Engineer: What surface of the target does the binder cover?

Analyst: One face of a helix and the neighboring strands and loops, a mix of hydrophobic and acidic side chains. The target is a DUF6894 family protein from Sphingomonas, possibly one domain of it. Structures and outcomes alike are computed here, not measured in an assay.

Engineer: The target sequence is MPRYRLHLRNEHIDSPDQEGVDLPDLHAARAMAVAGIRDVLAHEVQKGAIDLRGHVDITDDSGGVLETIQFRNAALVIGDSRPQSD

The starting binder, a nanobody, is QVQLQESGGGLVQAGGSLRLSCVASGRTLSIDFNVWFRQAPGKERKFVAAIDREYLLYAESVKGRFTISRDNAKNTVHLQMNSLKPEDTAVYYCHSFDLPNRRHYWGKGTQVTVSS

The predicted pose of the binder on its target:
Amino acid sequence: MPRYRLHLRNEHIDSPDQEGVDLPDLHAARAMAVAGIRDVLAHEVQKGAIDLRGHVDITDDSGGVLETIQFRNAALVIGDSRPQSD
Amino acid sequence: QVQLQESGGGLVQAGGSLRLSCVASGRTLSIDFNVWFRQAPGKERKFVAAIDREYLLYAESVKGRFTISRDNAKNTVHLQMNSLKPEDTAVYYCHSFDLPNRRHYWGKGTQVTVSS
């Protein structure tokens, strides 16, 4: 059973997951990462902010990045018509 | 700080049923994605089932026999175990991951013993 690590990253934070967890596949790791991001966003909303900067890197145990999940892609934003800038 | 507490384990004959519960406590905890693991004597801890708001996943060995569910009002995750087999004998652990703090939380475990 593969071990995955879920690292929270942005310009100011590199917060490594030093333990990891054994999951059946990358689909399970992705679901855990998305849920974690949504939890962060929910807590920030209670403080009056929605900060969509940042991402989670899902790595194997050797540090190879398997998938990157952007905060802005972890939840659907409805009711904001402003153009996205990159 | 997060605390996870499992309950509902015990001794049951093959073909029987048990219902496990995991209660989360802590003011900073989200338990939006929860996993059950099990560890048989001398074996590594193995994935059993996972749940979040709309995501369900089962290990192939338990599919169709076990059902994971969540009671949001009580911060509780359940594992309904039917058609139990001796190979289901293990300590069952509840798990949650706190992404901002990079912390994996584990309960103390609950013993399930299935006799033939």

Analyst: Numbering runs sequentially along each chain, not by an antibody scheme. Every edit is in the binder, and each mutant is compared with the parent, the best design so far.

Engineer: Is predicted binding worse or better with F33->Y + Y55->W + H95->W?

Analyst: Much worse. In the parent, F33 in CDR1 rests on target A31, M32 and A35, Y55 in CDR2 on target H27 and A31, and H95 in CDR3 on target M32. The mutant has no reliable docked position. Enlarging all three may crowd the helix, but no single edit can be blamed.

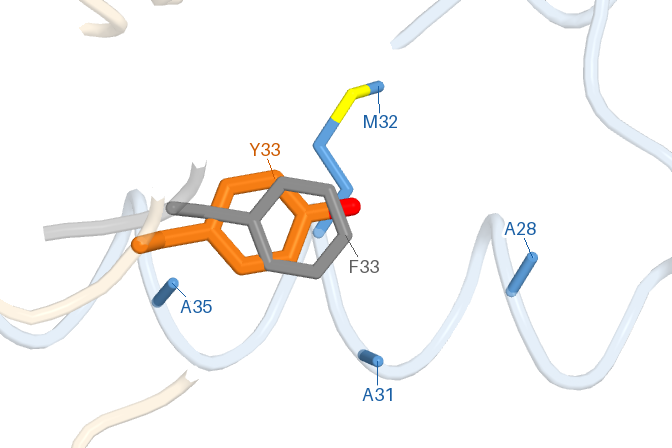
F33->Y near target A31, M32 and A35, with the old side chain gray, the new one orange and target residues blue. Throughout, dashed lines are the polar contacts of just the one model drawn; a bond that most other predictions lack is treated as absent in the text.

Engineer: Is R102->Y expected to gain affinity?

Analyst: No, predicted affinity falls. R102 in CDR3 lies along target S15, P16 and D17. Tyrosine keeps S15 and reaches target L8 but gives up the other two, and binder H104 loses its packing against D17. The ring seems a poorer fit for this polar stretch.

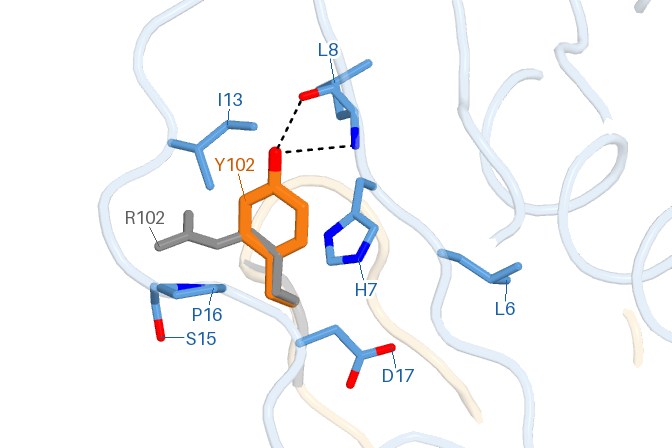
R102->Y near target L8, S15, P16 and D17.

Engineer: If I introduce L99->I, what happens to predicted binding?

Analyst: It drops sharply. L99 in CDR3 nestles among target L8, G36, I37 and V56. Isoleucine keeps only L8 and G36, and binder R102 slips off target D17. Branching nearer the backbone probably keeps it from reaching as deep into this hydrophobic pocket.

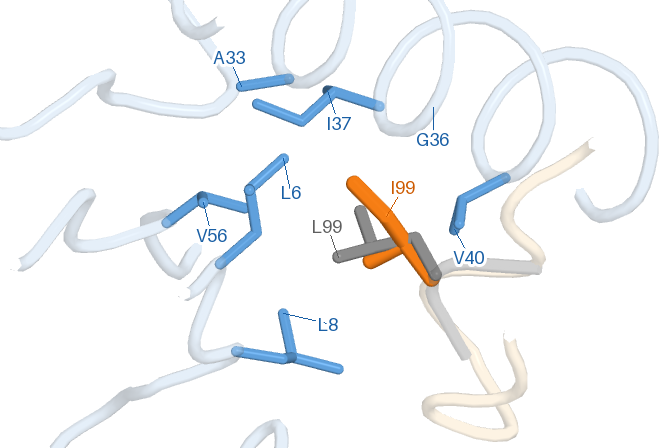
L99->I among target L8, G36, I37 and V56.

Engineer: Does F33->I + R53->F + H104->Q make modelled binding worse or better?

Analyst: Far worse. It removes the F33 ring from the target helix and replaces H104 in CDR3, which hydrogen-bonds to target D17 and lies against E19, G20 and V21. R53 in CDR2 has no steady contact to lose. No convincing complex emerges, and the edits' effects can't be separated.

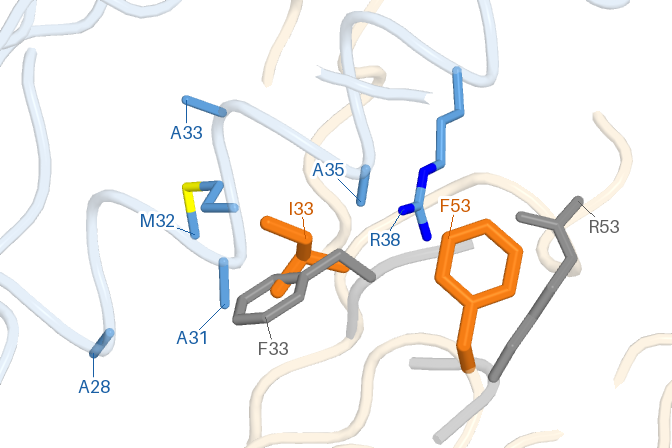
F33->I + R53->F, laid onto the parent's pose, near target A31, M32, A35 and R38.

Engineer: Does F33->I + H95->Y + F97->V raise predicted affinity?

Analyst: No, it reduces it greatly. All three parent rings touch target M32, and F97 in CDR3 also meets target L6 and D17. Reshaping them together may dismantle that cluster, though the mutant's placement is too uncertain to tell.

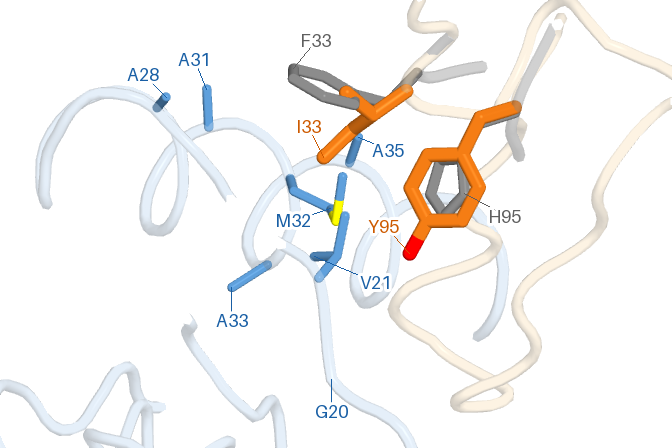
F33->I + H95->Y, laid onto the parent's pose, near target V21, A31, M32 and A35.

Engineer: Suppose I introduce P100->S. What is binding expected to do?

Analyst: It increases in the model, and this mutant becomes the parent. P100 in CDR3 sits against target V40, whereas serine only grazes V40 and L8. The gains lie elsewhere: binder L99 adds target V40, R102 hydrogen-bonds to the backbone of target S15, and I31 meets target D39. Removing proline's rigid ring may let the loop settle.

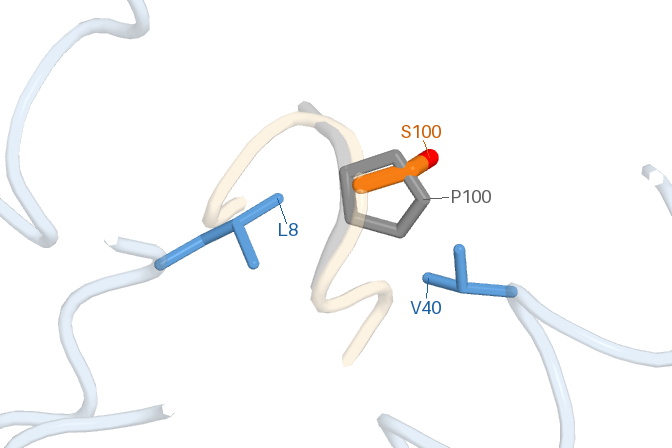
P100->S beside target L8 and V40.

Engineer: Is predicted binding worse or better with I31->N + F33->Y + R102->N?

Analyst: Better, so all three join S100 in the new parent. In CDR1, I31 leans on target D39, while N31 only brushes A35, D39 and A42. Y33 keeps phenylalanine's contacts with target A31 and M32. N102 retains arginine's packing and backbone hydrogen bond and adds another bond to target S15. That bond may help, but no edit can take the credit alone.

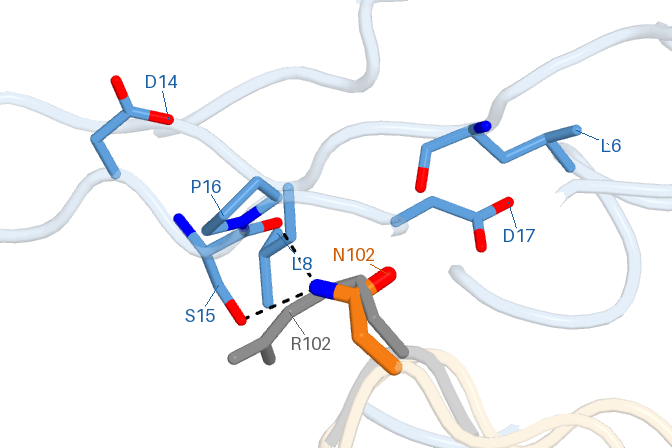
R102->N beside target S15, P16 and D17.

Engineer: Is Y33->H + D52->L + N102->K a predicted gain in affinity?

Analyst: No, a large loss. It shrinks the ring on target A31 and M32, makes D52 in CDR2 hydrophobic where it skims A31, and removes the amide bonded to target S15. Without a dependable pose, the cause stays unclear.

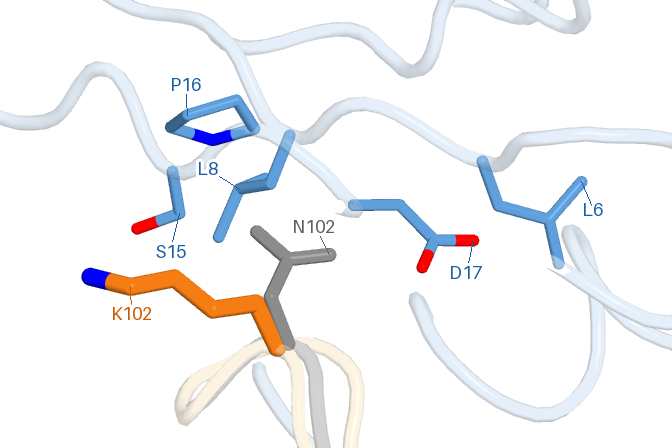
N102->K near target S15, P16 and D17.

Engineer: What happens to modelled binding if I introduce F97->V alone?

Analyst: It decreases steeply. F97 spans target L6, D17 and M32, linking strand, loop and helix. Valine is probably too short to bridge them, and the binder no longer docks convincingly.

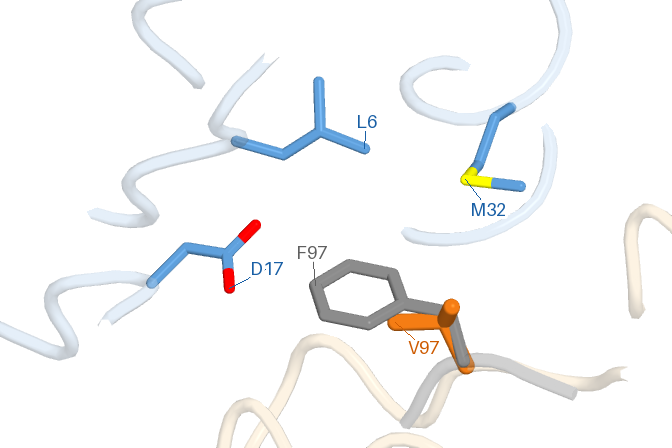
F97->V near target L6, D17 and M32.

Engineer: Should I expect worse or better binding with Y33->R?

Analyst: Worse, by the prediction. Arginine keeps tyrosine's contacts with target A31 and M32 and even adds A35, so lost contact doesn't explain it. A flexible, charged side chain may suit this nonpolar patch less than an aromatic ring does.

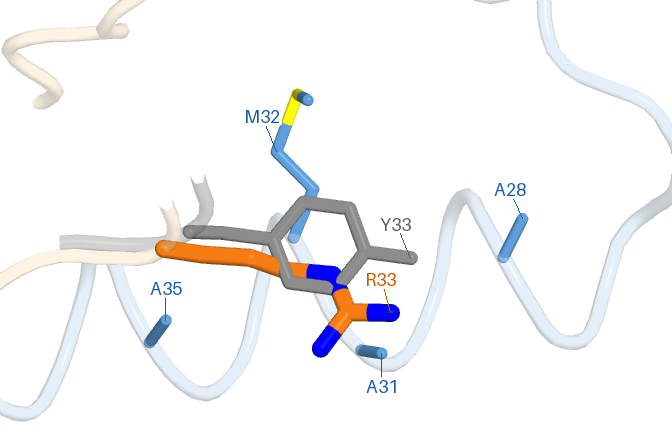
Y33->R against target A31, M32 and A35.

Engineer: Is N31->L + Y33->I + D52->V expected to improve affinity?

Analyst: No, predicted affinity falls a long way. The binder shifts: L31 moves to target H43, I33 trades target A31 for G36, and V52 lands on target A35 and D39. Two salt bridges vanish, binder R27 to target D39 and binder E54 to target R38. The new hydrophobic contacts apparently don't compensate, even with binder E44 no longer near the like-charged target D22.

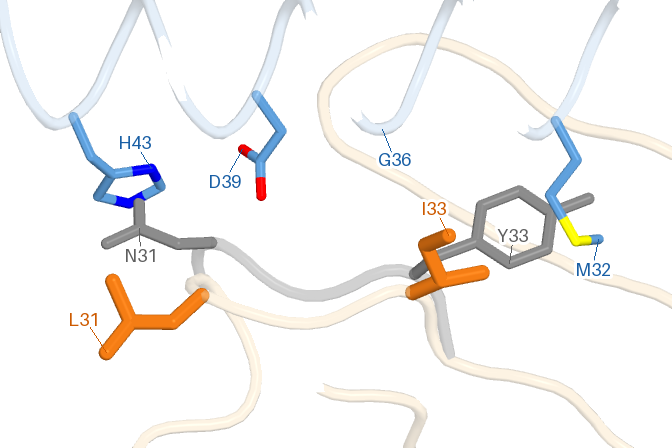
Y33->I + N31->L, with the old binder laid onto the new pose, near target M32, G36, D39 and H43.

Engineer: Say I introduce F97->Y + L99->I + S100->T. What happens to predicted binding?

Analyst: It decreases. Y97 keeps phenylalanine's contacts and adds a hydrogen bond to the backbone of target L6, while T100, like serine, makes only glancing contact. I99 loses target L8, I37 and V40. Given its earlier result, isoleucine is the likeliest cause, but the other two aren't isolated.

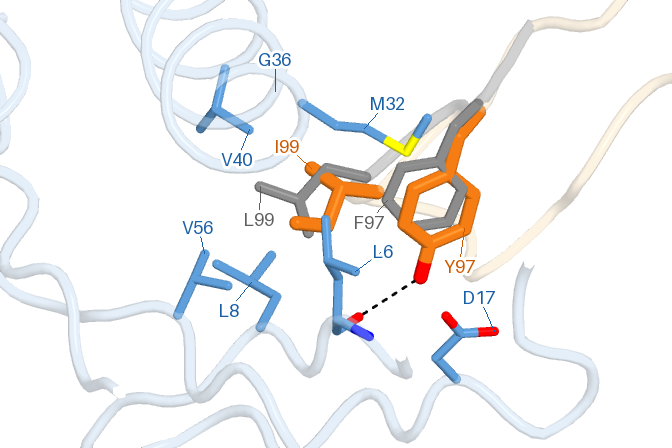
L99->I + F97->Y near target L6, L8, M32, G36 and V56.

Engineer: Is modelled binding worse or better with H95->L?

Analyst: Worse. Histidine presses against target M32, while leucine hardly reaches M32 or V21. Binder F97, N102 and W106 also lose packing on target D17, S15 and V21, respectively. Histidine's compact, flat ring may help seat the surrounding residues.

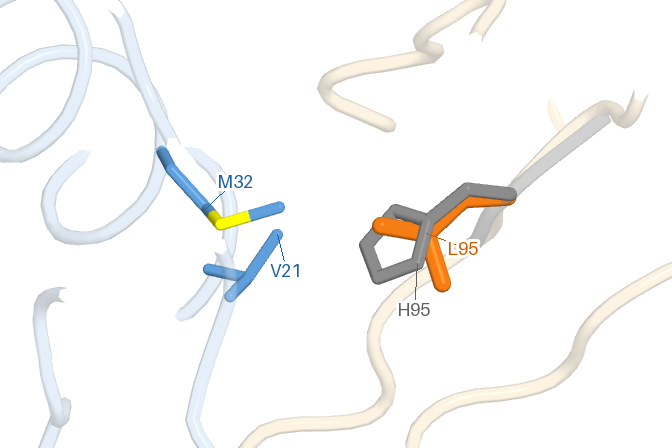
H95->L near target V21 and M32.

Engineer: Does N31->M gain any predicted affinity?

Analyst: No, it is about unchanged, and the parent keeps N31. Methionine lies against target D39 where asparagine only brushes the helix, while binder N102 loses packing on target S15. This peripheral position seems to tolerate either side chain.

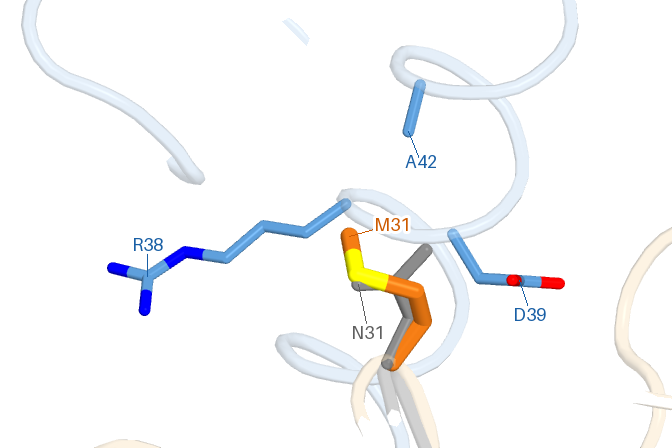
N31->M near target R38, D39 and A42.

Engineer: If I introduce N102->D, what is binding predicted to do?

Analyst: It falls sharply. Asparagine hydrogen-bonds to target S15 and lies against P16 and D17. Aspartate is nearly the same shape, but lacks the side-chain hydrogen-bond donor and would put a negative charge beside D17. Either could explain why no reliable complex appears.

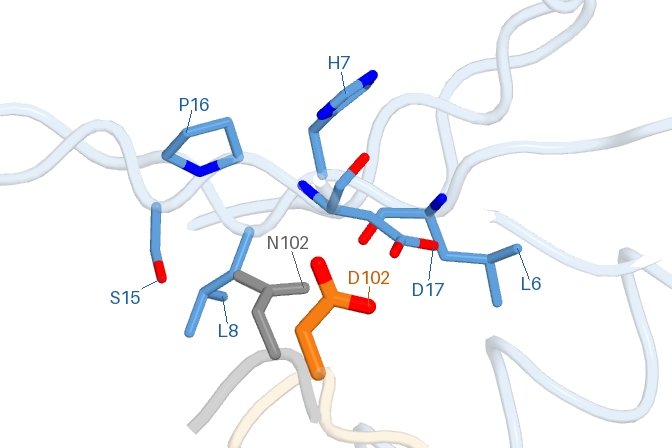
N102->D, laid onto the parent's pose, near target S15, P16 and D17.

Engineer: Is predicted binding worse or better with E54->Y + L57->F + L99->V?

Analyst: Much worse. In CDR2, Y54 still touches target R38 but forfeits the salt bridge, and F57 contacts target A31 where leucine meets A28. V99 keeps only target G36 of leucine's pocket contacts. Binder Y33 gains target A35, but the emptied pocket and lost charge pair plausibly outweigh that.

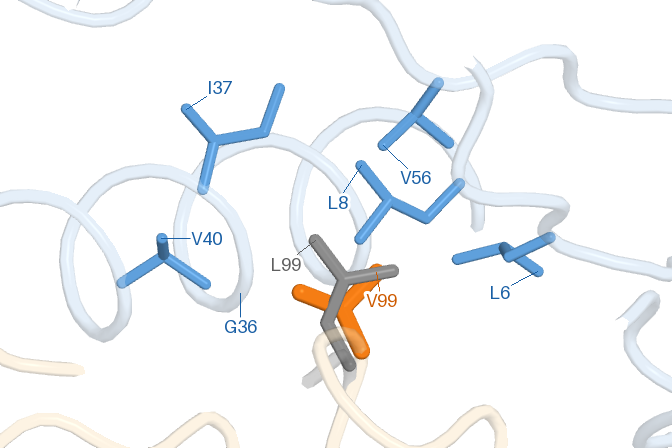
L99->V near target L8, G36, I37, V40 and V56.

Engineer: Which design is best overall?

Analyst: The one carrying I31->N + F33->Y + S100 in place of proline + R102->N. It is predicted to bind far better than the start, with a confidently modelled interface.

Its sequence is QVQLQESGGGLVQAGGSLRLSCVASGRTLSNDYNVWFRQAPGKERKFVAAIDREYLLYAESVKGRFTISRDNAKNTVHLQMNSLKPEDTAVYYCHSFDLSNNRHYWGKGTQVTVSS

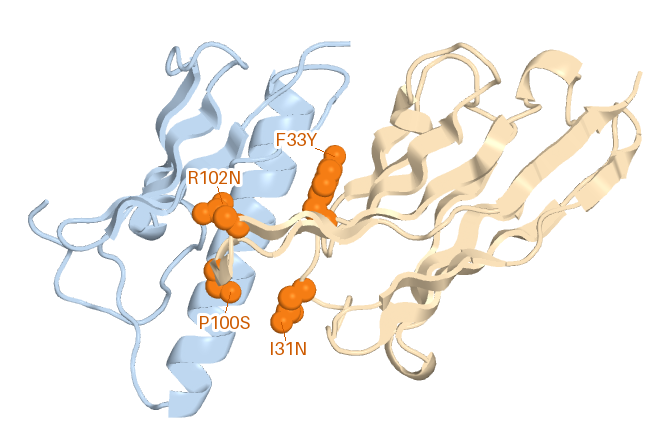
The final complex, with the target pale blue, the binder pale orange and side chains that differ from the start as orange spheres.

Engineer: So what does this target want from a binder?

Analyst: The predictions favor a well-fitted core: leucine at binder 99 in the pocket of target L8, G36, I37, V40 and V56, and F97, H95 and an aromatic ring at 33 around target M32. Serine is favored over proline at 100, while 31 is more forgiving.

Around that core, they favor a neutral hydrogen-bonding side chain such as asparagine at 102, facing target S15. The best design also keeps hydrogen bonds from binder H104 and W106 to target D17 and E19, and salt bridges from binder R27 and E54 to target D39 and R38, though none is tested alone.

They disfavor isoleucine and probably valine at 99, valine at 97, leucine at 95, arginine at 33, and tyrosine or a negative charge at 102.